The target is a DUF427 domain-containing protein from Sordariomycetes.

Target sequence: MADASSLATNGPIKQEPTNRRVRALLGGQWIFDTLDAVYVWEHKYYPVYYVPVAAVLAGPGKLDKNDGPTDNGVVLATLQSNSKAATVTIFEAGPLAGLAKVASETLEWYAEDEKLLGSHPKDPYTRIECLPSSRPVRIELGGTVLAESRNSIFLHETNLRTRYYLSPTSVKDWSVLKPSETTSFCPYKGQARYYHVVLPDGREVKDGVWYYPFPTLESAVIQSRLSFYNEKFDVFVDGVKE

Starting binder sequence: MKRIAAKDGVVTLPNGDYFPIPEEYAELDDLSDDAYDQIEEIVEEFRDDGLSPEEAFQMVIEVLEEA

In silico complex, binder last:
């Protein structure tokens, strides 16, 4: 409620129409289908979809009010669709008036006819460039060379630092890379998997290395290439430490 | 009240989930409750597949720089 109350009073960082058809499945039913979805940046990193309350009400889901309206127009509700439920935050006043945020772990979102792969849409202003580079890249930990390449991919992403994706053949000694149970997800790149780095002297960098075994089409060139956190290792580009 | 904020180059949540942090912060032991709560929320979102590693790492850095 605190985040919703702040959004109702102060508004989001920005919002704009999506110009996309946005639909969602909950419990196997299309609970809304709208051309009037709105990108809402609740923070600077990525937007979420908000939909017109009218589109939710026109759908087959059963909407039950739980709380509100507050003085600033926030209503909390539950949307039931078969055996599944979603939390709905409805804005009746302020900059988001007439919009709702619908959230559930089992909600499946579609933009046009493409299923979203993660929990949020891609930011329409984020650009990712995967550029092959012959500039030498060397990765060290405590003076030990872990990887070295003249054939890496430099990945440039809006508002993020450049990351270097190195072929598995660039690794000097694979025995220091220990598989991790950690996974994560990026809507632009897919599911990431991780390695810990563990040197013979016991020095360890947990989850210091990630890779995307099955990247999205837009990032296909980084498939299975390793990226070492620039901030956890000594990274040299053109022989100069970054 | 102080929390154990970072040890061995990670921040560890009460449930055992962890996230790597930059080496200059690897041994922080007086992170404010507010900063720790913000990092906890970021790591939880990361574990729920709401954030990429790149996004989560940048968000954590920004909290640490403000702390």
């Amino acid at each position: 409620m605190a985040d919703a109350s702040s959004l109702a009073t102060n508004g989001p960082i920005k919002q704009e129409p999506t110009n996309r058809r946005v639909r969602a499945l909950l419990g196997g039913q299309w609970i809304f289908d709208t051309l009037d979805a709105v990108y809402v940046w609740e923070h600077k990193y990525y937007p979420v979809y908000y939909v017109p309350v009218a589109a939710v009400l026109a759908g087959p889901g059963k909407l039950d009010k739980n709380d509100g309206p507050t003085d600033n127009g926030v209503v909390l509700a539950t949307l039931q669709s078969n055996s599944k439920a979603a939390t709905v935050t409805i804005f009746e006043a302020g900059p988001l008036a007439g919009l709702a945020k619908v959230a559930s772990e089992t909600l499946e979102w579609y933009a046009e006819d493409e299923k979203l792969l993660g929990s949020h849409p891609k930011d329409p202003y984020t650009r990712i460039e995967c550029l092959p580079s012959s500039r030498p890249v060397r990765i060290e930990l405590g003076g030990t060379v872990l990887a070295e390449s003249r054939n890496s991919i430099f990945l440039h992403e809006t508002n993020l630092r450049t990351r270097y994706y190195l072929s598995p053949t660039s690794v000097k000694d694979w025995s220091v890379l220990k598989p991790s149970e950690t996974t994560s997800f990026c809507p632009y790149k897919g599911q990431a998997r991780y390695y810990h780095v563990v040197l013979p002297d016991g020095r360890e960098v947990k989850d210091g290395v990630w890779y995307y075994p099955f990247p999205t089409l837009e990032s296909a060139v980084i498939q299975s290439r390793l990226s070492f956190y620039n901030e956890k290792f000594d990274v040299f580009v053109d022989g100069v430490k970054e | 009240m102080k929390r154990i904020a970072a040890k061995d180059g990670v921040v560890t949540l009460p449930n055992g989930d962890y996230f790597p942090i930059p080496e200059e912060y690897a041994e922080l032991d007086d992170l404010s409750d507010d900063a720790y709560d913000q990092i906890e929320e970021i790591v939880e979102e990361f574990r729920d597949d709401g954030l990429s590693p790149e996004e989560a790492f940048q968000m954590v850095i920004e909290v640490l720089e403000e702390a």

All structures and binding outcomes here are computed predictions, not measurements.

## Candidate 1

By the model's reckoning, the variant with isoleucine in place of Glu55 and methionine in place of Glu62 binds more weakly than the parent, here the starting design. Both lie on the binder's second helix. Glu55 only grazes the target, but Glu62 forms a salt bridge with target Lys44 and a hydrogen bond with Tyr45, which methionine is ill suited to replace. No reliable pose emerges.

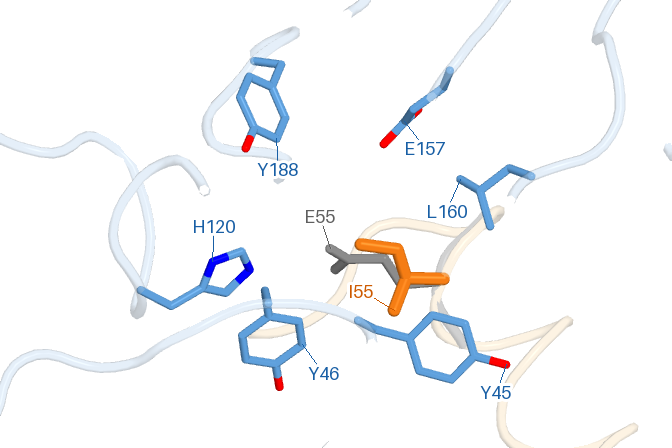
Isoleucine (orange) in place of binder Glu55 (gray), with target residues including Tyr46, His120 and Leu160 in blue. Dashes in these pictures mark polar contacts in a single prediction; the discussion ignores those that don't recur across predictions.

## Candidate 2

For valine in place of Tyr18 and methionine in place of Glu55, the prediction is worse binding. Tyr18, on the binder's third strand, rests against target Lys206 and Asp207. Valine may be too short to reach them, though the variant's placement is uncertain.

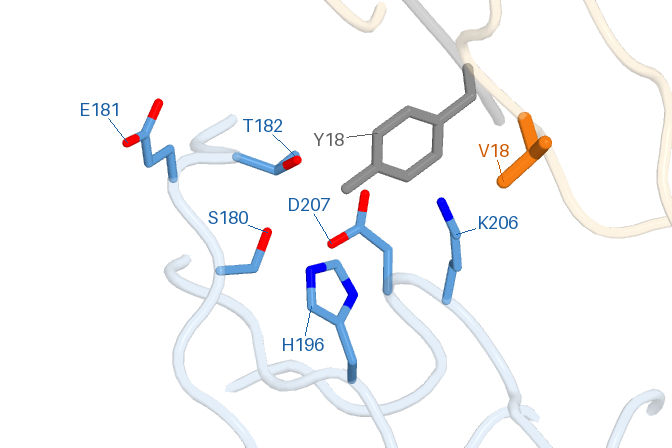
Valine in place of binder Tyr18, with target Lys206 and Asp207.

## Candidate 3

If asparagine is put in place of Tyr18 and tyrosine in place of Glu55, the design is expected to bind less well. No dependable pose results. Asparagine lacks the ring that meets target Lys206 and Asp207, while the new tyrosine may crowd the surface near target Tyr46.

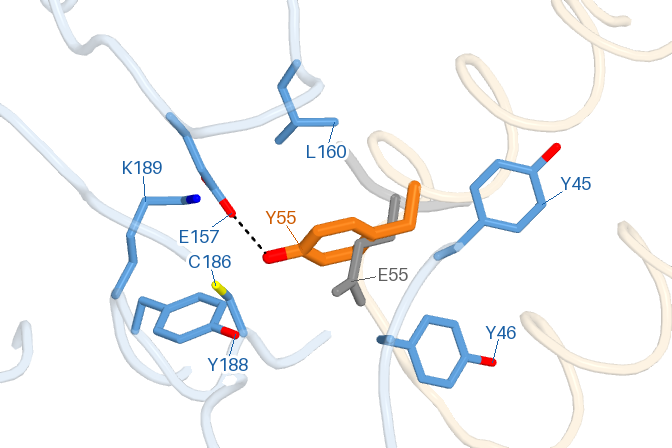
Tyrosine in place of binder Glu55, with target Tyr46, Leu160 and Tyr188.

## Candidate 4

The model rates the variant with arginine in place of Glu23 and lysine in place of Glu62 a weaker binder than the parent. Binder Glu23, in a loop, pairs with target Lys232, as Glu62 does with target Lys44. Reversing both charges plausibly turns attraction into repulsion, although no trustworthy structure confirms this.

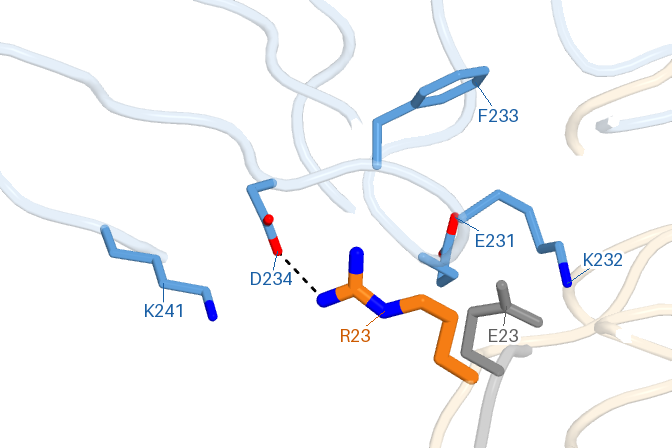
Arginine in place of binder Glu23, with target Glu231 and Lys232.

## Candidate 5

The forecast for serine in place of Tyr18 and isoleucine in place of Pro20 is poorer binding. In the parent, these strand residues together cover target Lys206, Asp207 and Tyr229. The variant cannot be placed confidently, but a small serine and a branched isoleucine may match that surface badly.

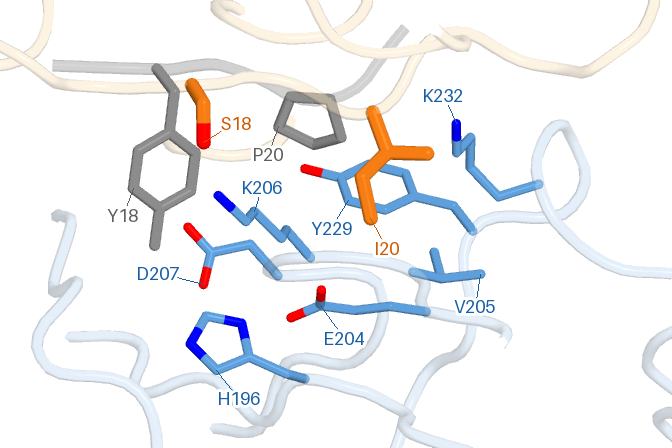
Serine in place of binder Tyr18 and isoleucine in place of Pro20, overlaid on the parent's pose, with target Lys206, Asp207 and Tyr229.

## Candidate 6

With valine in place of Tyr18 and asparagine in place of Asp49, binding is expected to weaken. Binder Asp49, in the loop between the helices, lies against target Phe185 and makes a backbone hydrogen bond with Ser119. Asparagine could in principle keep both, which casts suspicion on the lost tyrosine ring, but the pose is unresolved.

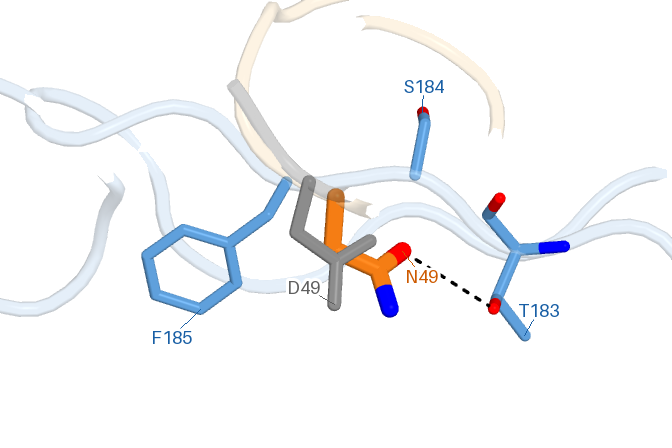
Asparagine in place of binder Asp49, with target Thr183, Ser184 and Phe185.

## Candidate 7

As modelled, serine in place of Tyr18 and threonine in place of Arg47 give a weaker binder than the parent. Arg47, on the binder's first helix, only brushes target Thr182 and Asp207. Losing the tyrosine's packing is again a plausible cause, though there is no firm pose to inspect.

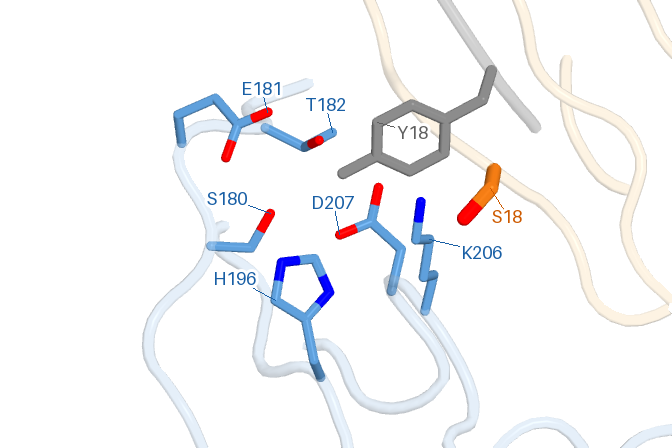
Serine in place of binder Tyr18, overlaid on the parent's pose, with target Lys206 and Asp207.

## Candidate 8

For phenylalanine in place of Leu51 and lysine in place of Glu54, the prediction is worse binding. The binder's loop residue Leu51 touches target Tyr46. Glu54, on the second helix, hydrogen-bonds to target Tyr165 and Tyr212 and pairs with Lys189. Lysine might suit nearby target Glu157, but would probably repel Lys189. The new arrangement is uncertain.

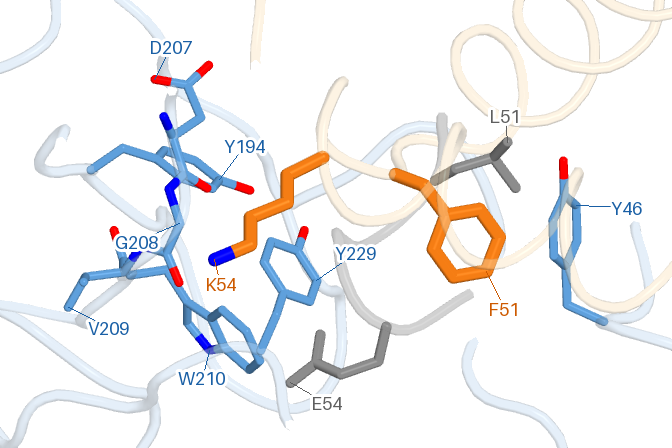
Phenylalanine in place of binder Leu51 and lysine in place of Glu54, overlaid on the parent's pose, with target Tyr46, Tyr194 and Trp210.

## Candidate 9

If glycine is put in place of Asp49 and aspartate in place of Glu62, the design is predicted to bind far better. Gly49 forms a backbone-to-backbone hydrogen bond with target Phe185, perhaps because glycine permits loop conformations that other residues resist. Asp62 keeps the bonds to target Lys44 and Tyr45 and also nestles against that tyrosine.

Binder Gly50 gains a backbone hydrogen bond with target Ser119, and binder Pro53 reaches target Ala192, while binder Glu45 loses its hydrogen bond to target Tyr46. Neither substitution can be credited alone, and both pass into the new parent.

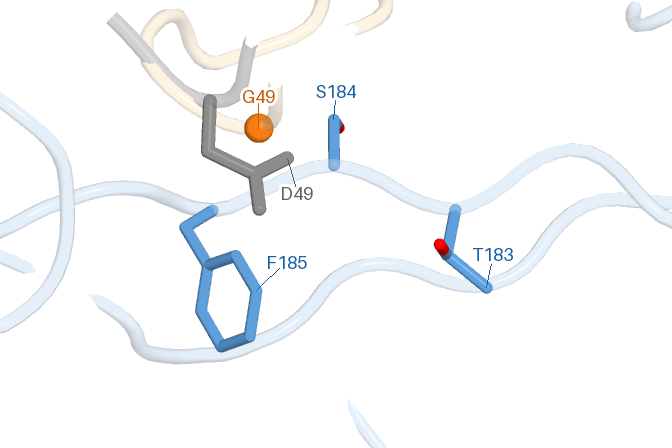
Glycine in place of binder Asp49, with target Thr183, Ser184 and Phe185.

## Candidate 10

By the model's reckoning, asparagine in place of Asp48 and methionine in place of Phe57 make a stronger binder than the parent. Asn48, on the first helix, removes a negative charge near target Glu105, presumably easing repulsion. Met57, on the second, meets target Tyr229 and Glu231 as phenylalanine does, but its flexibility may allow a closer fit.

New hydrogen bonds join binder Tyr18 to target Asp207 and the binder's Pro53 backbone to target Tyr229, and binder Pro20 now touches target Lys232. This candidate becomes the parent.

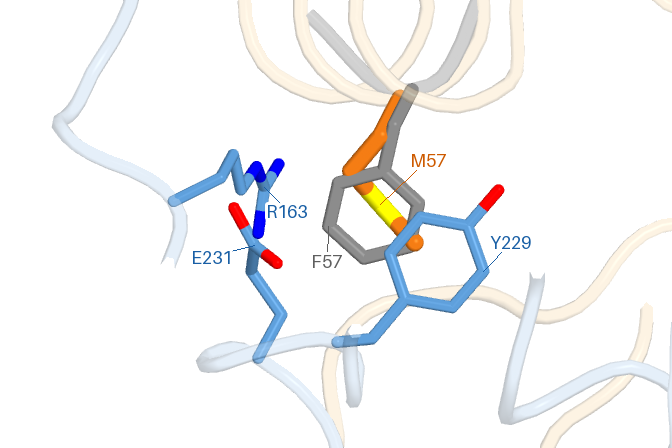
Methionine in place of binder Phe57, with target Arg163, Tyr229 and Glu231.

## Candidate 11

The forecast for glutamate in place of Val10 and leucine in place of Glu54 is much worse binding. Glu10, on the binder's second strand, adds a salt bridge to target Lys206. Leu54 still lies against target Arg163 and Trp210 and reaches Leu160, but forfeits the bonds to Tyr165, Tyr212 and Lys189. That polar loss seems to outweigh the gains.

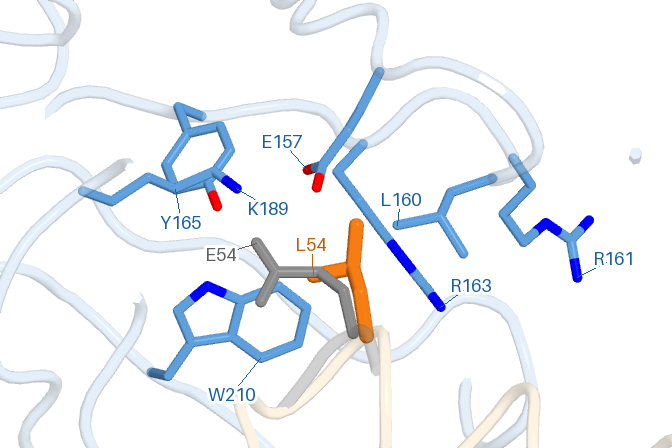
Leucine in place of binder Glu54, with target Tyr165, Lys189 and Trp210.

## Candidate 12

With asparagine in place of Phe19 and phenylalanine in place of Pro53, binding is expected to fall sharply. Pro53 begins the binder's second helix, tucked among target Ala192, Tyr194, Trp210 and Tyr229, where phenylalanine may not fit. Phe19, on the third strand, scarcely meets the target and may instead support the binder's fold. No reliable pose distinguishes these explanations.

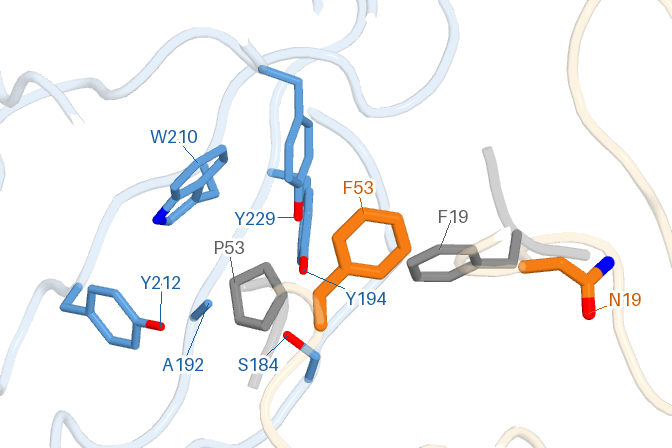
Asparagine in place of binder Phe19 and phenylalanine in place of Pro53, with target Tyr194, Trp210 and Tyr229.

## Candidate 13

The model rates the variant with leucine in place of Tyr18 and lysine in place of Arg47 a weaker binder than the parent. Both parent residues now engage target Asp207, tyrosine by a hydrogen bond and arginine by a salt bridge. Leu18 still touches target Lys206 and Lys47 still bonds to target Thr182, but both release Asp207, which may explain the decline.

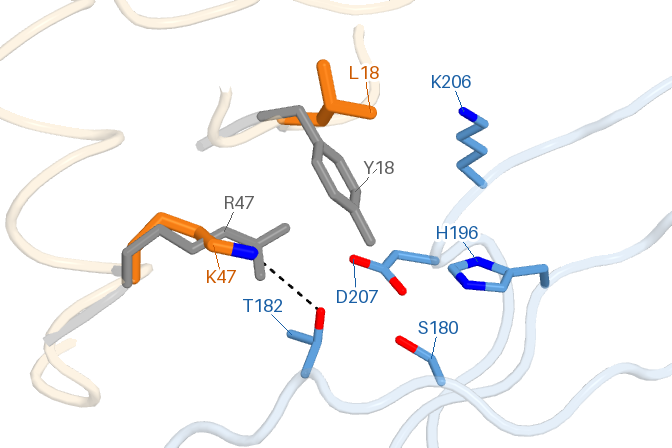
Leucine in place of binder Tyr18 and lysine in place of Arg47, with target Thr182, Lys206 and Asp207.

## Candidate 14

For tyrosine in place of Glu23 and methionine in place of Glu54, the prediction is far worse binding. The pose is undetermined, but neutral side chains cannot keep the salt bridges to target Lys232 and Lys189, a likely reason for the drop.

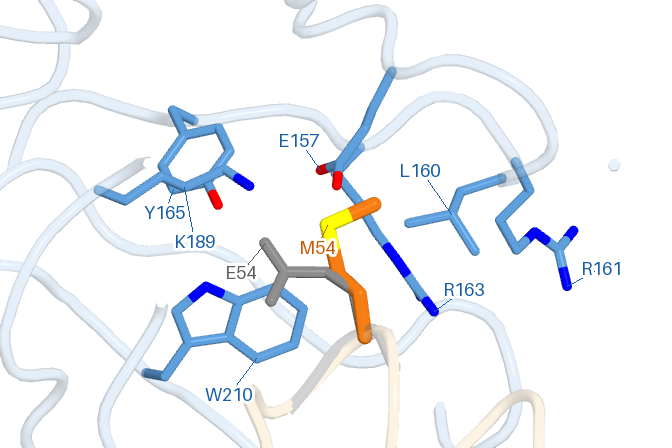
Methionine in place of binder Glu54, with target Tyr165, Lys189 and Trp210.

## Candidate 15

If phenylalanine is put in place of Met57 and methionine in place of Gln58, the design is expected to bind much less well. Both second-helix positions keep their partners, and Met58 adds target Tyr45 to Leu160, so local contacts do not explain the result.

Elsewhere, binder Tyr18 and Leu51 lose hydrogen bonds to target Asp207 and Ser184, respectively, and binder Pro20 leaves target Lys232. This partly reverses the gains of candidate 10, suggesting that the rigid ring shifts the binder, though Met58 may contribute.

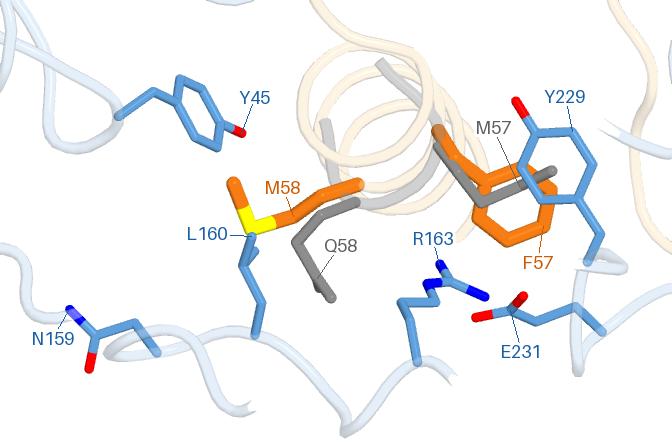
Phenylalanine in place of binder Met57 and methionine in place of Gln58, with target Tyr45, Leu160, Tyr229 and Glu231.

## What the target favors

The best design is candidate 10, which carries Asn48, Gly49, Met57 and Asp62 and is predicted to bind far better than the start.

Final sequence: MKRIAAKDGVVTLPNGDYFPIPEEYAELDDLSDDAYDQIEEIVEEFRNGGLSPEEAMQMVIDVLEEA

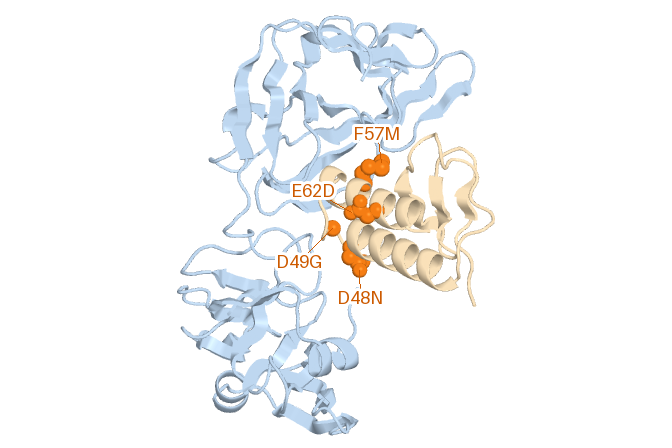
The final complex, with the target pale blue, the binder pale orange and side chains that differ from the start as orange spheres.

Because substitutions come in pairs, preferences at single positions are inferences. The predictions favor a compact Pro53 among the target's aromatic rings, and acidic residues at binder positions 23, 54 and 62 facing target Lys232, Lys189 and Lys44, respectively. They also favor binder Tyr18 and Arg47 holding target Asp207, glycine at 49 for backbone pairing with target Phe185, a neutral residue at 48 near target Glu105, and flexible methionine at 57. They disfavor neutralizing or reversing the three acidic charges, shrinking Tyr18, and placing phenylalanine at 53 or 57.